User: The target is the 5'-nucleotidase SurE from an unclassified member of the Elusimicrobiota, possibly just one domain of it. Where does this nanobody sit on it?

Target sequence: MSRILISNDDGIYGIGLNTLIKAIRPLGEVIVVVPDSERSAASHSITLHKPFRVQRMPIELGVKDLIYVYVANGTPSDCVKFGIHQVLKDKKVDLVIGGINNGPNLGEDTIYSGTVAVARQGAMLGVPAFAISVTKDSKPSFLMAAKIAYKIAKKVLKNKLPARVFLNVNVPPNLNHNSSLKVTSLGRRVYGKAIPSGIDPRGNPYYWLAGDVPKGIPEKGTDIEAIKSHFVSVTPLTLDSTCNSFLPELNSWKF

Starting nanobody: QLQLVETGGGLVKPGGSLRLSCVVSGFTLSTYIMAWVRQAPGKELEWVSDINAFIPDTYYADSVKGRFTISTDNAKNTLYLQMSSLKPEDTAVYYCARVSRKNLDQYDYWGQGTQVTVSS

Predicted starting complex, target first:
Amino acid sequence: MSRILISNDDGIYGIGLNTLIKAIRPLGEVIVVVPDSERSAASHSITLHKPFRVQRMPIELGVKDLIYVYVANGTPSDCVKFGIHQVLKDKKVDLVIGGINNGPNLGEDTIYSGTVAVARQGAMLGVPAFAISVTKDSKPSFLMAAKIAYKIAKKVLKNKLPARVFLNVNVPPNLNHNSSLKVTSLGRRVYGKAIPSGIDPRGNPYYWLAGDVPKGIPEKGTDIEAIKSHFVSVTPLTLDSTCNSFLPELNSWKF
Amino acid sequence: QLQLVETGGGLVKPGGSLRLSCVVSGFTLSTYIMAWVRQAPGKELEWVSDINAFIPDTYYADSVKGRFTISTDNAKNTLYLQMSSLKPEDTAVYYCARVSRKNLDQYDYWGQGTQVTVSS
């Protein structure tokens, strides 16, 4: 029995969640655990200092097409952990999918993404995983991403992934023919330096840390270049951030 | 109750065309992978094509690629197989089958089949 855990960082009401469930459920038993509210830029945060609470809620996928999902007061990473360790604790989970996110998760944005954290958490718990995002919030983009998710899910269920590896997938608008995919590395993002400010009615300053929309550097072979060229980007990521090439030099430093 | 009912088989000359239909009741076909599977006389079952009707996404055996087209009409809960450029080796009983969610290598429900005969 193939068991597939789906989570996101948007919560229960997104078109990306419903579209993903519909595309994936022919492949096996689908279990859904999602936050009760939007957790954009939650990164890989976890809940330590409050009780994790969950309820089962019905969602309608179409006429007379009802499924039950778990909705929780935690982070995307918490939802994956709960799904694997509590909902399915005596059962093998074959795949974890994060998405479909209504915005890109490219380059260093993957550090901040709750959607990517779903996949990372799956890999940390020994389950093959991928995250999938559209770069444009539109119904055609979500349908294309669902097709891509289905194709990737079939490959991962058959071939597996190496231990501690997960995939990050971005789907651009206006794909050229045949849903072309590129295997990519992470590109670099350029974040604006400006921190807009204002004064509230009590005379106290406040600041907007989000700033401008980040730019991407379309270096050859990167996810950013692939998106700019109208290709689906698939980037394999690992959990280990050790810079192995610097170990010998650092070891030569005298502390 | 679950039923899959195939129609559209018959006798056809080489190079001819047929359209098979499978009317599904008791479940929504777009929630499963649906397949066409055939059995020639004295041969093993052979997978022909399958579809995820929601996307849609289709796959074909090499022996039929370019000649057969799988499709659905989700409003009628009906699966189709459009067959063209038929050859004598396409002679078989054709079954509509539902891929099991418990084991993607298995089918959990089958129709009774429809005979396709390609001969001069």
């Amino acid at each position: 029995m193939s068991r597939i855990l789906i989570s996101n960082d948007d919560g229960i009401y997104g078109i990306g969640l419903n579209t993903l469930i519909k595309a994936i459920r022919p492949l096996g038993e689908v279990i859904v655990v999602v936050p009760d509210s939007e957790r954009s830029a939650a990164s890989h945060s976890i809940t330590l200092h409050k009780p994790f609470r969950v309820q089962r809620m019905p969602i309608e996928l179409g006429v007379k097409d009802l499924i039950y999902v778990y909705v929780a007061n935690g982070t995307p990473s918490d939802c994956v952990k709960f799904g694997i360790h509590q909902v399915l604790k005596d059962k093998k989970v074959d795949l974890v999918i994060g998405g479909i996110n209504n915005g890109p998760n490219l380059g260093e944005d993957t550090i901040y993404s709750g959607t990517v954290a779903v996949a990372r958490q799956g890999a940390m718990l020994g389950v093959p995983a991928f995250a999938i995002s559209v770069t444009k919030d539109s119904k055609p983009s979500f349908l294309m991403a669902a097709k891509i998710a289905y194709k990737i899910a079939k490959k991962v269920l058959k071939n597996k992934l190496p231990a501690r590896v997960f995939l990050n997938v971005n789907v651009p608008p206006n794909l050229n023919h045949n849903s072309s995919l590129k295997v990519t590395s992470l590109g670099r993002r350029v974040y604006g330096k400006a921190i807009p400010s204002g004064i509230d009615p009590r005379g106290n300053p406040y600041y907007w840390l989000a700033g401008d929309v980040p730019k991407g550097i379309p270096e050859k072979g990167t996810d950013i270049e692939a998106i700019k060229s109208h290709f689906v980007s698939v980037t394999p990521l690992t959990l280990d951030s050790t810079c192995n090439s610097f170990l010998p030099e650092l070891n030569s430093w005298k502390f | 109750q679950l039923q899959l009912v195939e129609t559209g088989g018959g006798l056809v000359k080489p190079g001819g065309s047929l359209r098979l239909s499978c009317v599904v009741s008791g479940f929504t076909l777009s929630t499963y992978i649906m397949a066409w599977v055939r059995q020639a006389p004295g041969k093993e079952l052979e997978w022909v094509s399958d579809i995820n009707a929601f996307i849609p996404d289709t796959y074909y055996a090499d022996s039929v690629k370019g000649r057969f087209t799988i499709s659905t009409d989700n409003a009628k809960n009906t699966l189709y197989l459009q067959m063209s450029s038929l050859k004598p080796e396409d002679t078989a009983v054709y079954y509509c089958a539902r891929v099991s969610r418990k084991n993607l290598d298995q089918y959990d429900y089958w129709g009774q089949g429809t005979q396709v005969t390609v001969s001069s």

Model: Mainly on two helical stretches, target Thr19 to Leu27 and Leu143 to Leu157, plus nearby loop residues including Met1. The site mixes nonpolar surface with positively charged side chains. All structures and binding effects here come from computation rather than measurement.

User: Are Ile55Val and Asp57Ser in the binder tolerated without loss of predicted affinity?

Model: Yes, and predicted affinity even improves greatly. In CDR2, Val55 lies against target Ala23, Lys147 and Tyr150 as isoleucine does, and Ser57 keeps aspartate's contact with Tyr150. The backbone of binder Pro56 gains a hydrogen bond to target Lys147. Smaller side chains may let the loop settle better, though neither change can be credited alone. This variant becomes the parent sequence, the one further changes build on.

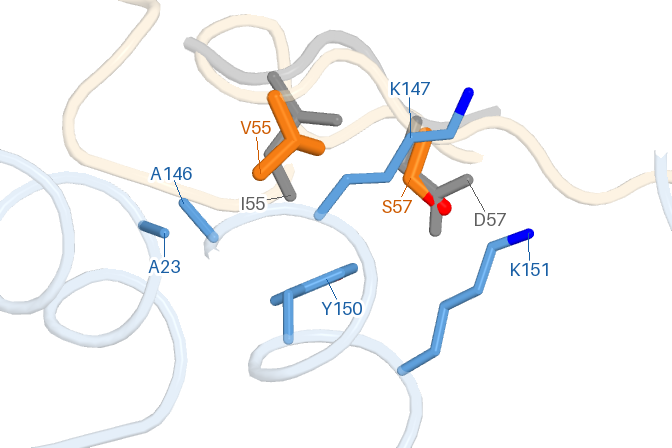
Ile55Val and Asp57Ser near target Ala23, Lys147 and Tyr150, with old side chains gray, new ones orange and target residues blue. Dashes in these pictures mark polar contacts in a single prediction; the discussion ignores those that don't recur across predictions.

User: Evaluate how Ser57Leu affects the binder compared with the parent sequence.

Model: It probably underperforms by a wide margin. Serine rests against target Tyr150, whereas leucine finds no lasting contact. The binder shifts, and its Ile33 also loses Tyr150, suggesting that a bulky nonpolar group fits poorly here. Ser57 stays.

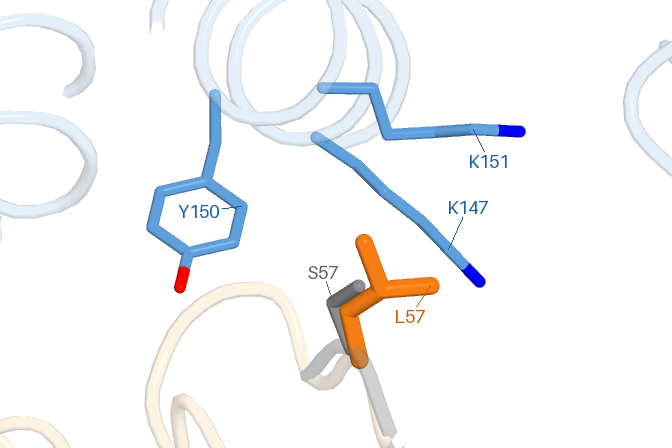
Ser57Leu beside target Lys147, Tyr150 and Lys151.

User: Describe how the variant with Thr31Asp and Ser57Glu binds.

Model: It is predicted to bind far more weakly than the parent sequence, and is dropped. In CDR1, Asp31 turns threonine's contact with target Arg25 into a salt bridge, but sits near the like-charged target Asp65. Glu57 keeps target Tyr150, reaches Lys151 and pairs with Lys147, while binder Pro56 loses its backbone hydrogen bond. That loss and the repulsion may outweigh both salt bridges.

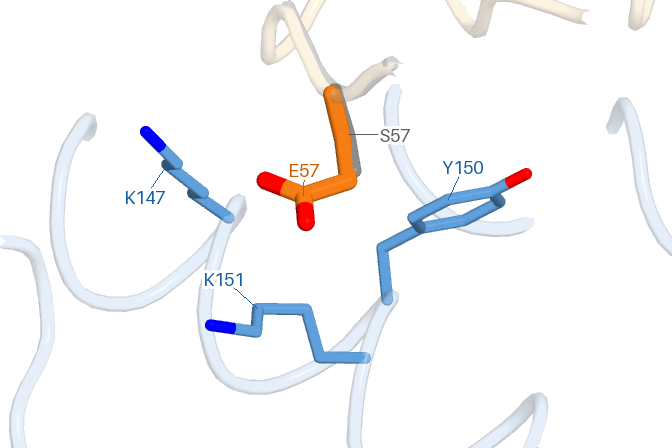
Ser57Glu with target Lys147, Tyr150 and Lys151.

User: Could Arg101Tyr give the binder a tighter hold in the model?

Model: No, a much looser hold is predicted, so Arg101 remains. This CDR3 arginine hydrogen-bonds to the backbone of target Arg25 and touches Gly28, despite Arg25's positive charge. With tyrosine, the binder cannot be placed reliably. Perhaps the rigid ring cannot reproduce arginine's flexible reach to the backbone.

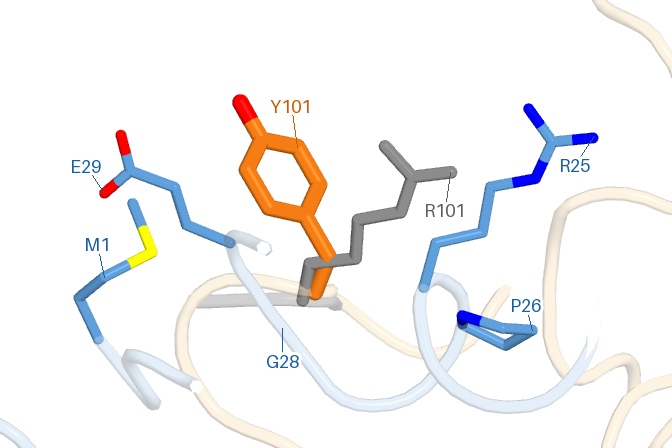
Arg101Tyr laid onto the parent sequence's pose, near target Arg25, Pro26 and Gly28.

User: Do Tyr32Arg and Asn52Phe give better predicted affinity than the parent sequence has?

Model: No, predicted affinity is far poorer, and neither is kept. Binder Tyr32 only grazes target Pro26, but Asn52 hydrogen-bonds to the backbone of target Ala23 and leans on Tyr150. A phenylalanine side chain cannot make that bond, and arginine adds positive charge near a basic site. Either might hurt, but the variant has no dependable placement to inspect.

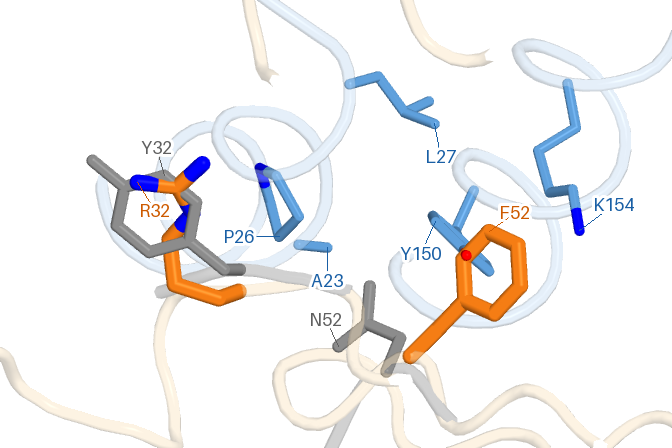
Tyr32Arg and Asn52Phe laid onto the parent sequence's pose, with target Ala23, Pro26 and Tyr150.

User: Are Thr31Ile and Tyr59Asp tolerated without loss of computed affinity?

Model: Yes, computed affinity improves. Ile31 rests on target Arg25 as threonine does, offering more nonpolar surface. Asp59 replaces tyrosine's packing against target Lys154 with a salt bridge. Binder Arg101 also gains contact with target Pro26 and no longer lies near Arg25's charge. Either change may contribute, and both join the parent sequence.

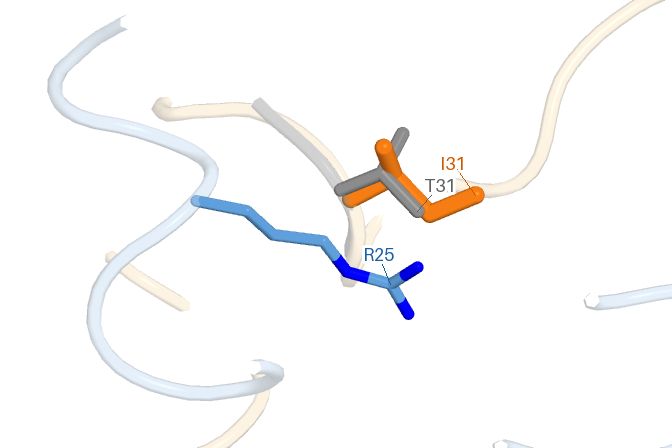
Thr31Ile next to target Arg25.

User: Describe how the variant with Asn52Tyr and Arg101His binds.

Model: It is predicted to bind about as well as the parent sequence, in a shifted pose. Tyr52 hydrogen-bonds to the backbone of target Lys22 instead of Ala23 and touches Pro26. His101 bonds to and lies against target Arg25, whose backbone arginine engages. CDR1 gains contacts with target Lys22, Leu61 and Val63, while binder Ile31, Ile33 and Val55 lose target Arg25, Tyr150 and Lys147, respectively. Gains and losses seem to cancel, and the parent sequence stands.

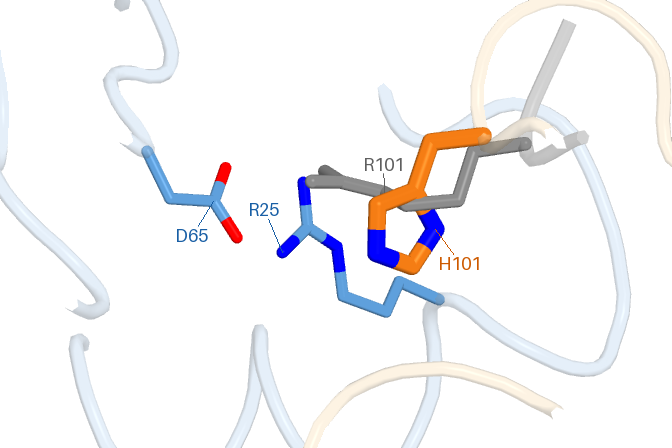
Arg101His near target Arg25 and Asp65, with the old binder laid onto the new pose.

User: Could Asn52Ala and Phe54Ala tighten the modelled hold?

Model: No, the modelled hold is looser, so both are set aside. Ala52 still touches target Tyr150 but lacks the hydrogen bond to Ala23. The Phe54 ring covers target Thr19, Lys22 and Ala23, whereas alanine only brushes Lys22. Both losses plausibly matter, though their shares are unknown.

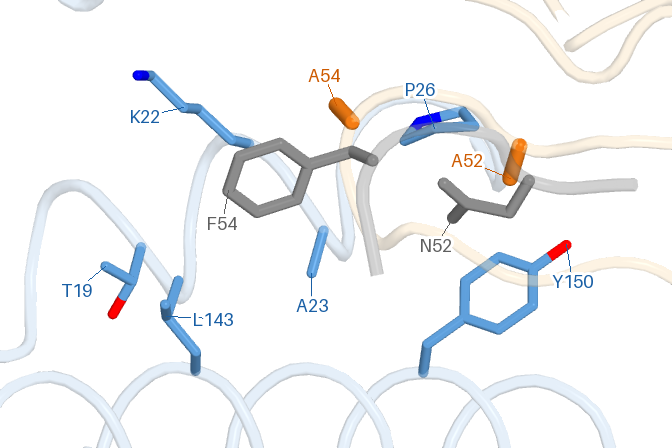
Asn52Ala and Phe54Ala with target Thr19, Lys22, Ala23 and Tyr150.

User: Does Pro56Asp give better expected affinity than the parent sequence has?

Model: Yes, better affinity is expected. In the current parent sequence, Pro56 hardly meets target Lys147, while Asp56 makes a backbone hydrogen bond to it. Binder Val55 gains target Ala146, and binder Ser57 gains Lys147. Removing proline's constraint may help the loop fit the helix, and a negative charge may suit the nearby lysines. Asp56 is carried forward.

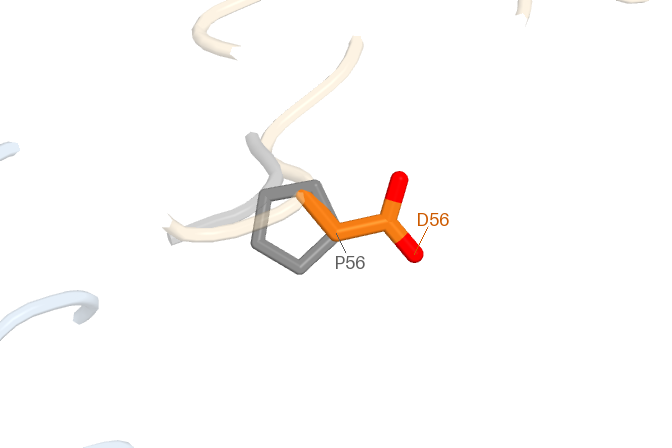
Pro56Asp, with no target residue close enough to be drawn.

User: Evaluate how Lys102Ser affects the binder.

Model: It probably matches the parent sequence, which keeps Lys102. Both residues touch target Met1 and form a backbone-to-backbone hydrogen bond with it. That bond needs no side-chain atoms, which may explain the tolerance.

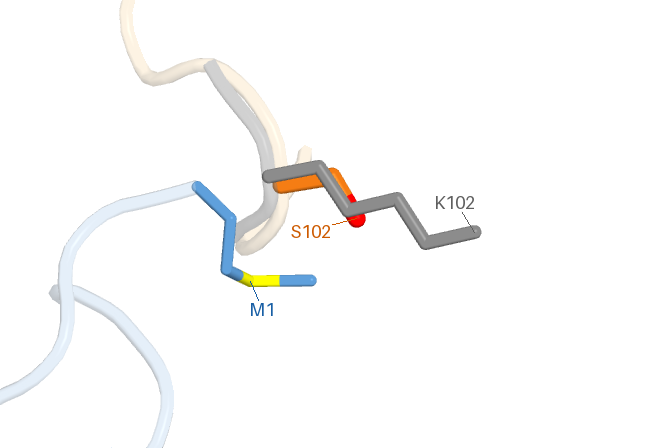
Lys102Ser beside target Met1.

User: Describe how the Ser30Phe variant binds.

Model: Its predicted binding is about the same as the parent sequence's. Serine skims target Pro26, and phenylalanine merely skims Leu61. Binder Thr28 gains a hydrogen bond to the backbone of target Val63, while binder Ile31 trades target Arg25 for Leu61 and Asp65. The contacts appear to rearrange without net benefit, and Ser30 stays.

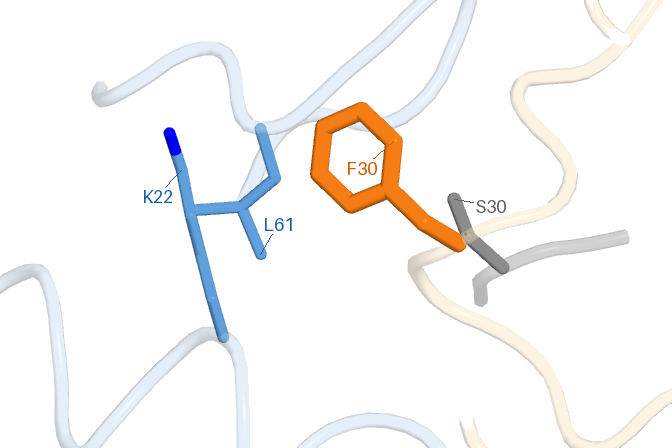
Ser30Phe with target Lys22 and Leu61.

User: Could Asn52Met and Val55Asp give a tighter predicted hold?

Model: No, the predicted hold is far looser, and neither is adopted. No trustworthy pose emerges, so the cause is uncertain. Methionine cannot donate asparagine's hydrogen bond to target Ala23. Aspartate would put a charge where valine nestles among target Ala23, Ala146, Lys147 and Tyr150, and shedding water from a charge is costly.

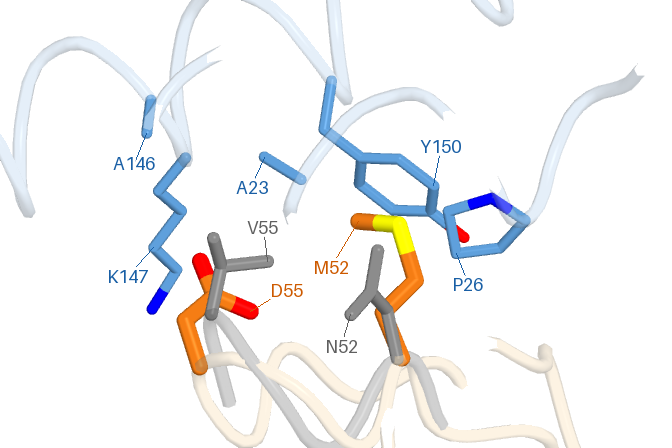
Asn52Met and Val55Asp laid onto the parent sequence's pose, near target Ala23, Ala146, Lys147 and Tyr150.

User: Do Ile33Leu and Leu104Phe give better computed affinity?

Model: No, computed affinity is poorer, leaving the parent sequence unchanged. Ile33 sits against target Pro26 and Tyr150, which the differently branched leucine scarcely reaches. Phe104 touches target Leu27 just as Leu104 does. Binder Arg101 now presses against target Arg25, bringing like charges close. Lost packing and repulsion are plausible causes, but neither change is tested alone.

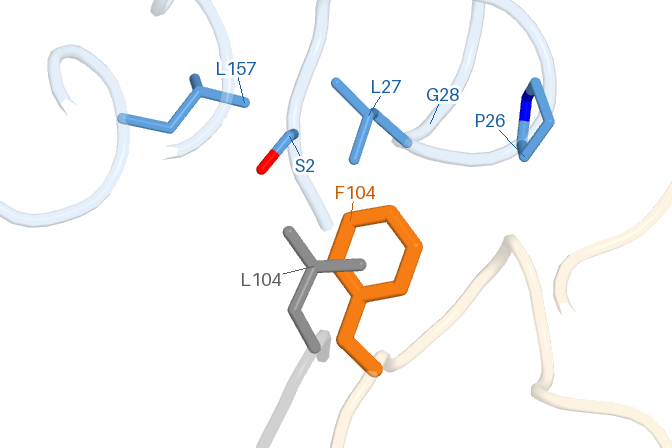
Leu104Phe near target Pro26, Leu27 and Leu157.

User: Are Tyr32Arg and Arg101Gly tolerated without loss of predicted affinity?

Model: No, predicted affinity falls sharply, and both are discarded. Binder position 32 only grazes target Pro26 with either residue. Gly101 gives up the bond to target Arg25's backbone and the packing on Pro26, leaving faint contacts with Met1, Leu27, Gly28 and Glu29. That loss is a likely cause, although Arg32 may also contribute.

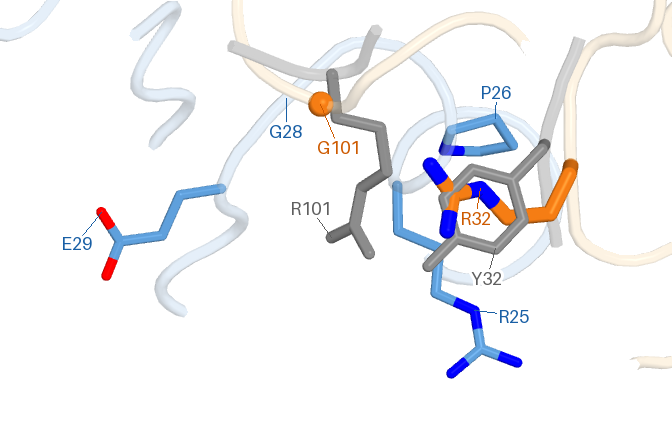
Tyr32Arg and Arg101Gly with target Arg25, Pro26, Gly28 and Glu29.

User: Which design ranks best overall?

Model: The one carrying Thr31Ile, Ile55Val, Pro56Asp, Asp57Ser and Tyr59Asp. It is predicted to bind far better than the start, and its interface is modelled with confidence.

Final nanobody: QLQLVETGGGLVKPGGSLRLSCVVSGFTLSIYIMAWVRQAPGKELEWVSDINAFVDSTDYADSVKGRFTISTDNAKNTLYLQMSSLKPEDTAVYYCARVSRKNLDQYDYWGQGTQVTVSS

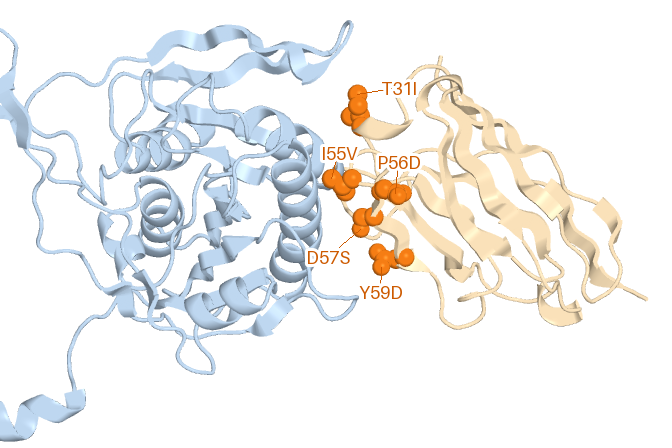
The whole final complex, with the target pale blue, the binder pale orange and side chains that differ from the start as orange spheres.

User: What does this target want from a binder?

Model: The predictions favor a CDR2 fitted closely to both helices. That means an aromatic Phe54 over target Thr19, Lys22 and Ala23, a compact nonpolar Val55 between the helices, and a small Ser57 against target Tyr150. Binder Asp56 bonds through its backbone to target Lys147, and Asp59 pairs with target Lys154. Elsewhere, nonpolar binder Ile31, Ile33 and Leu104 cover target Arg25, Pro26 and Leu27.

They also favor hydrogen-bonding side chains at binder positions 52 and 101: asparagine and arginine, although tyrosine and histidine together do comparably in a shifted pose. Positions 30 and 102 each tolerate the change tried.

The predictions argue against losing those hydrogen bonds or placing leucine at 57. From paired changes, they more tentatively disfavor alanine at 54, leucine at 33, arginine at 32, and acidic residues at 31, 55 or 57. Even on this basic surface, a new salt bridge does not guarantee better predicted binding.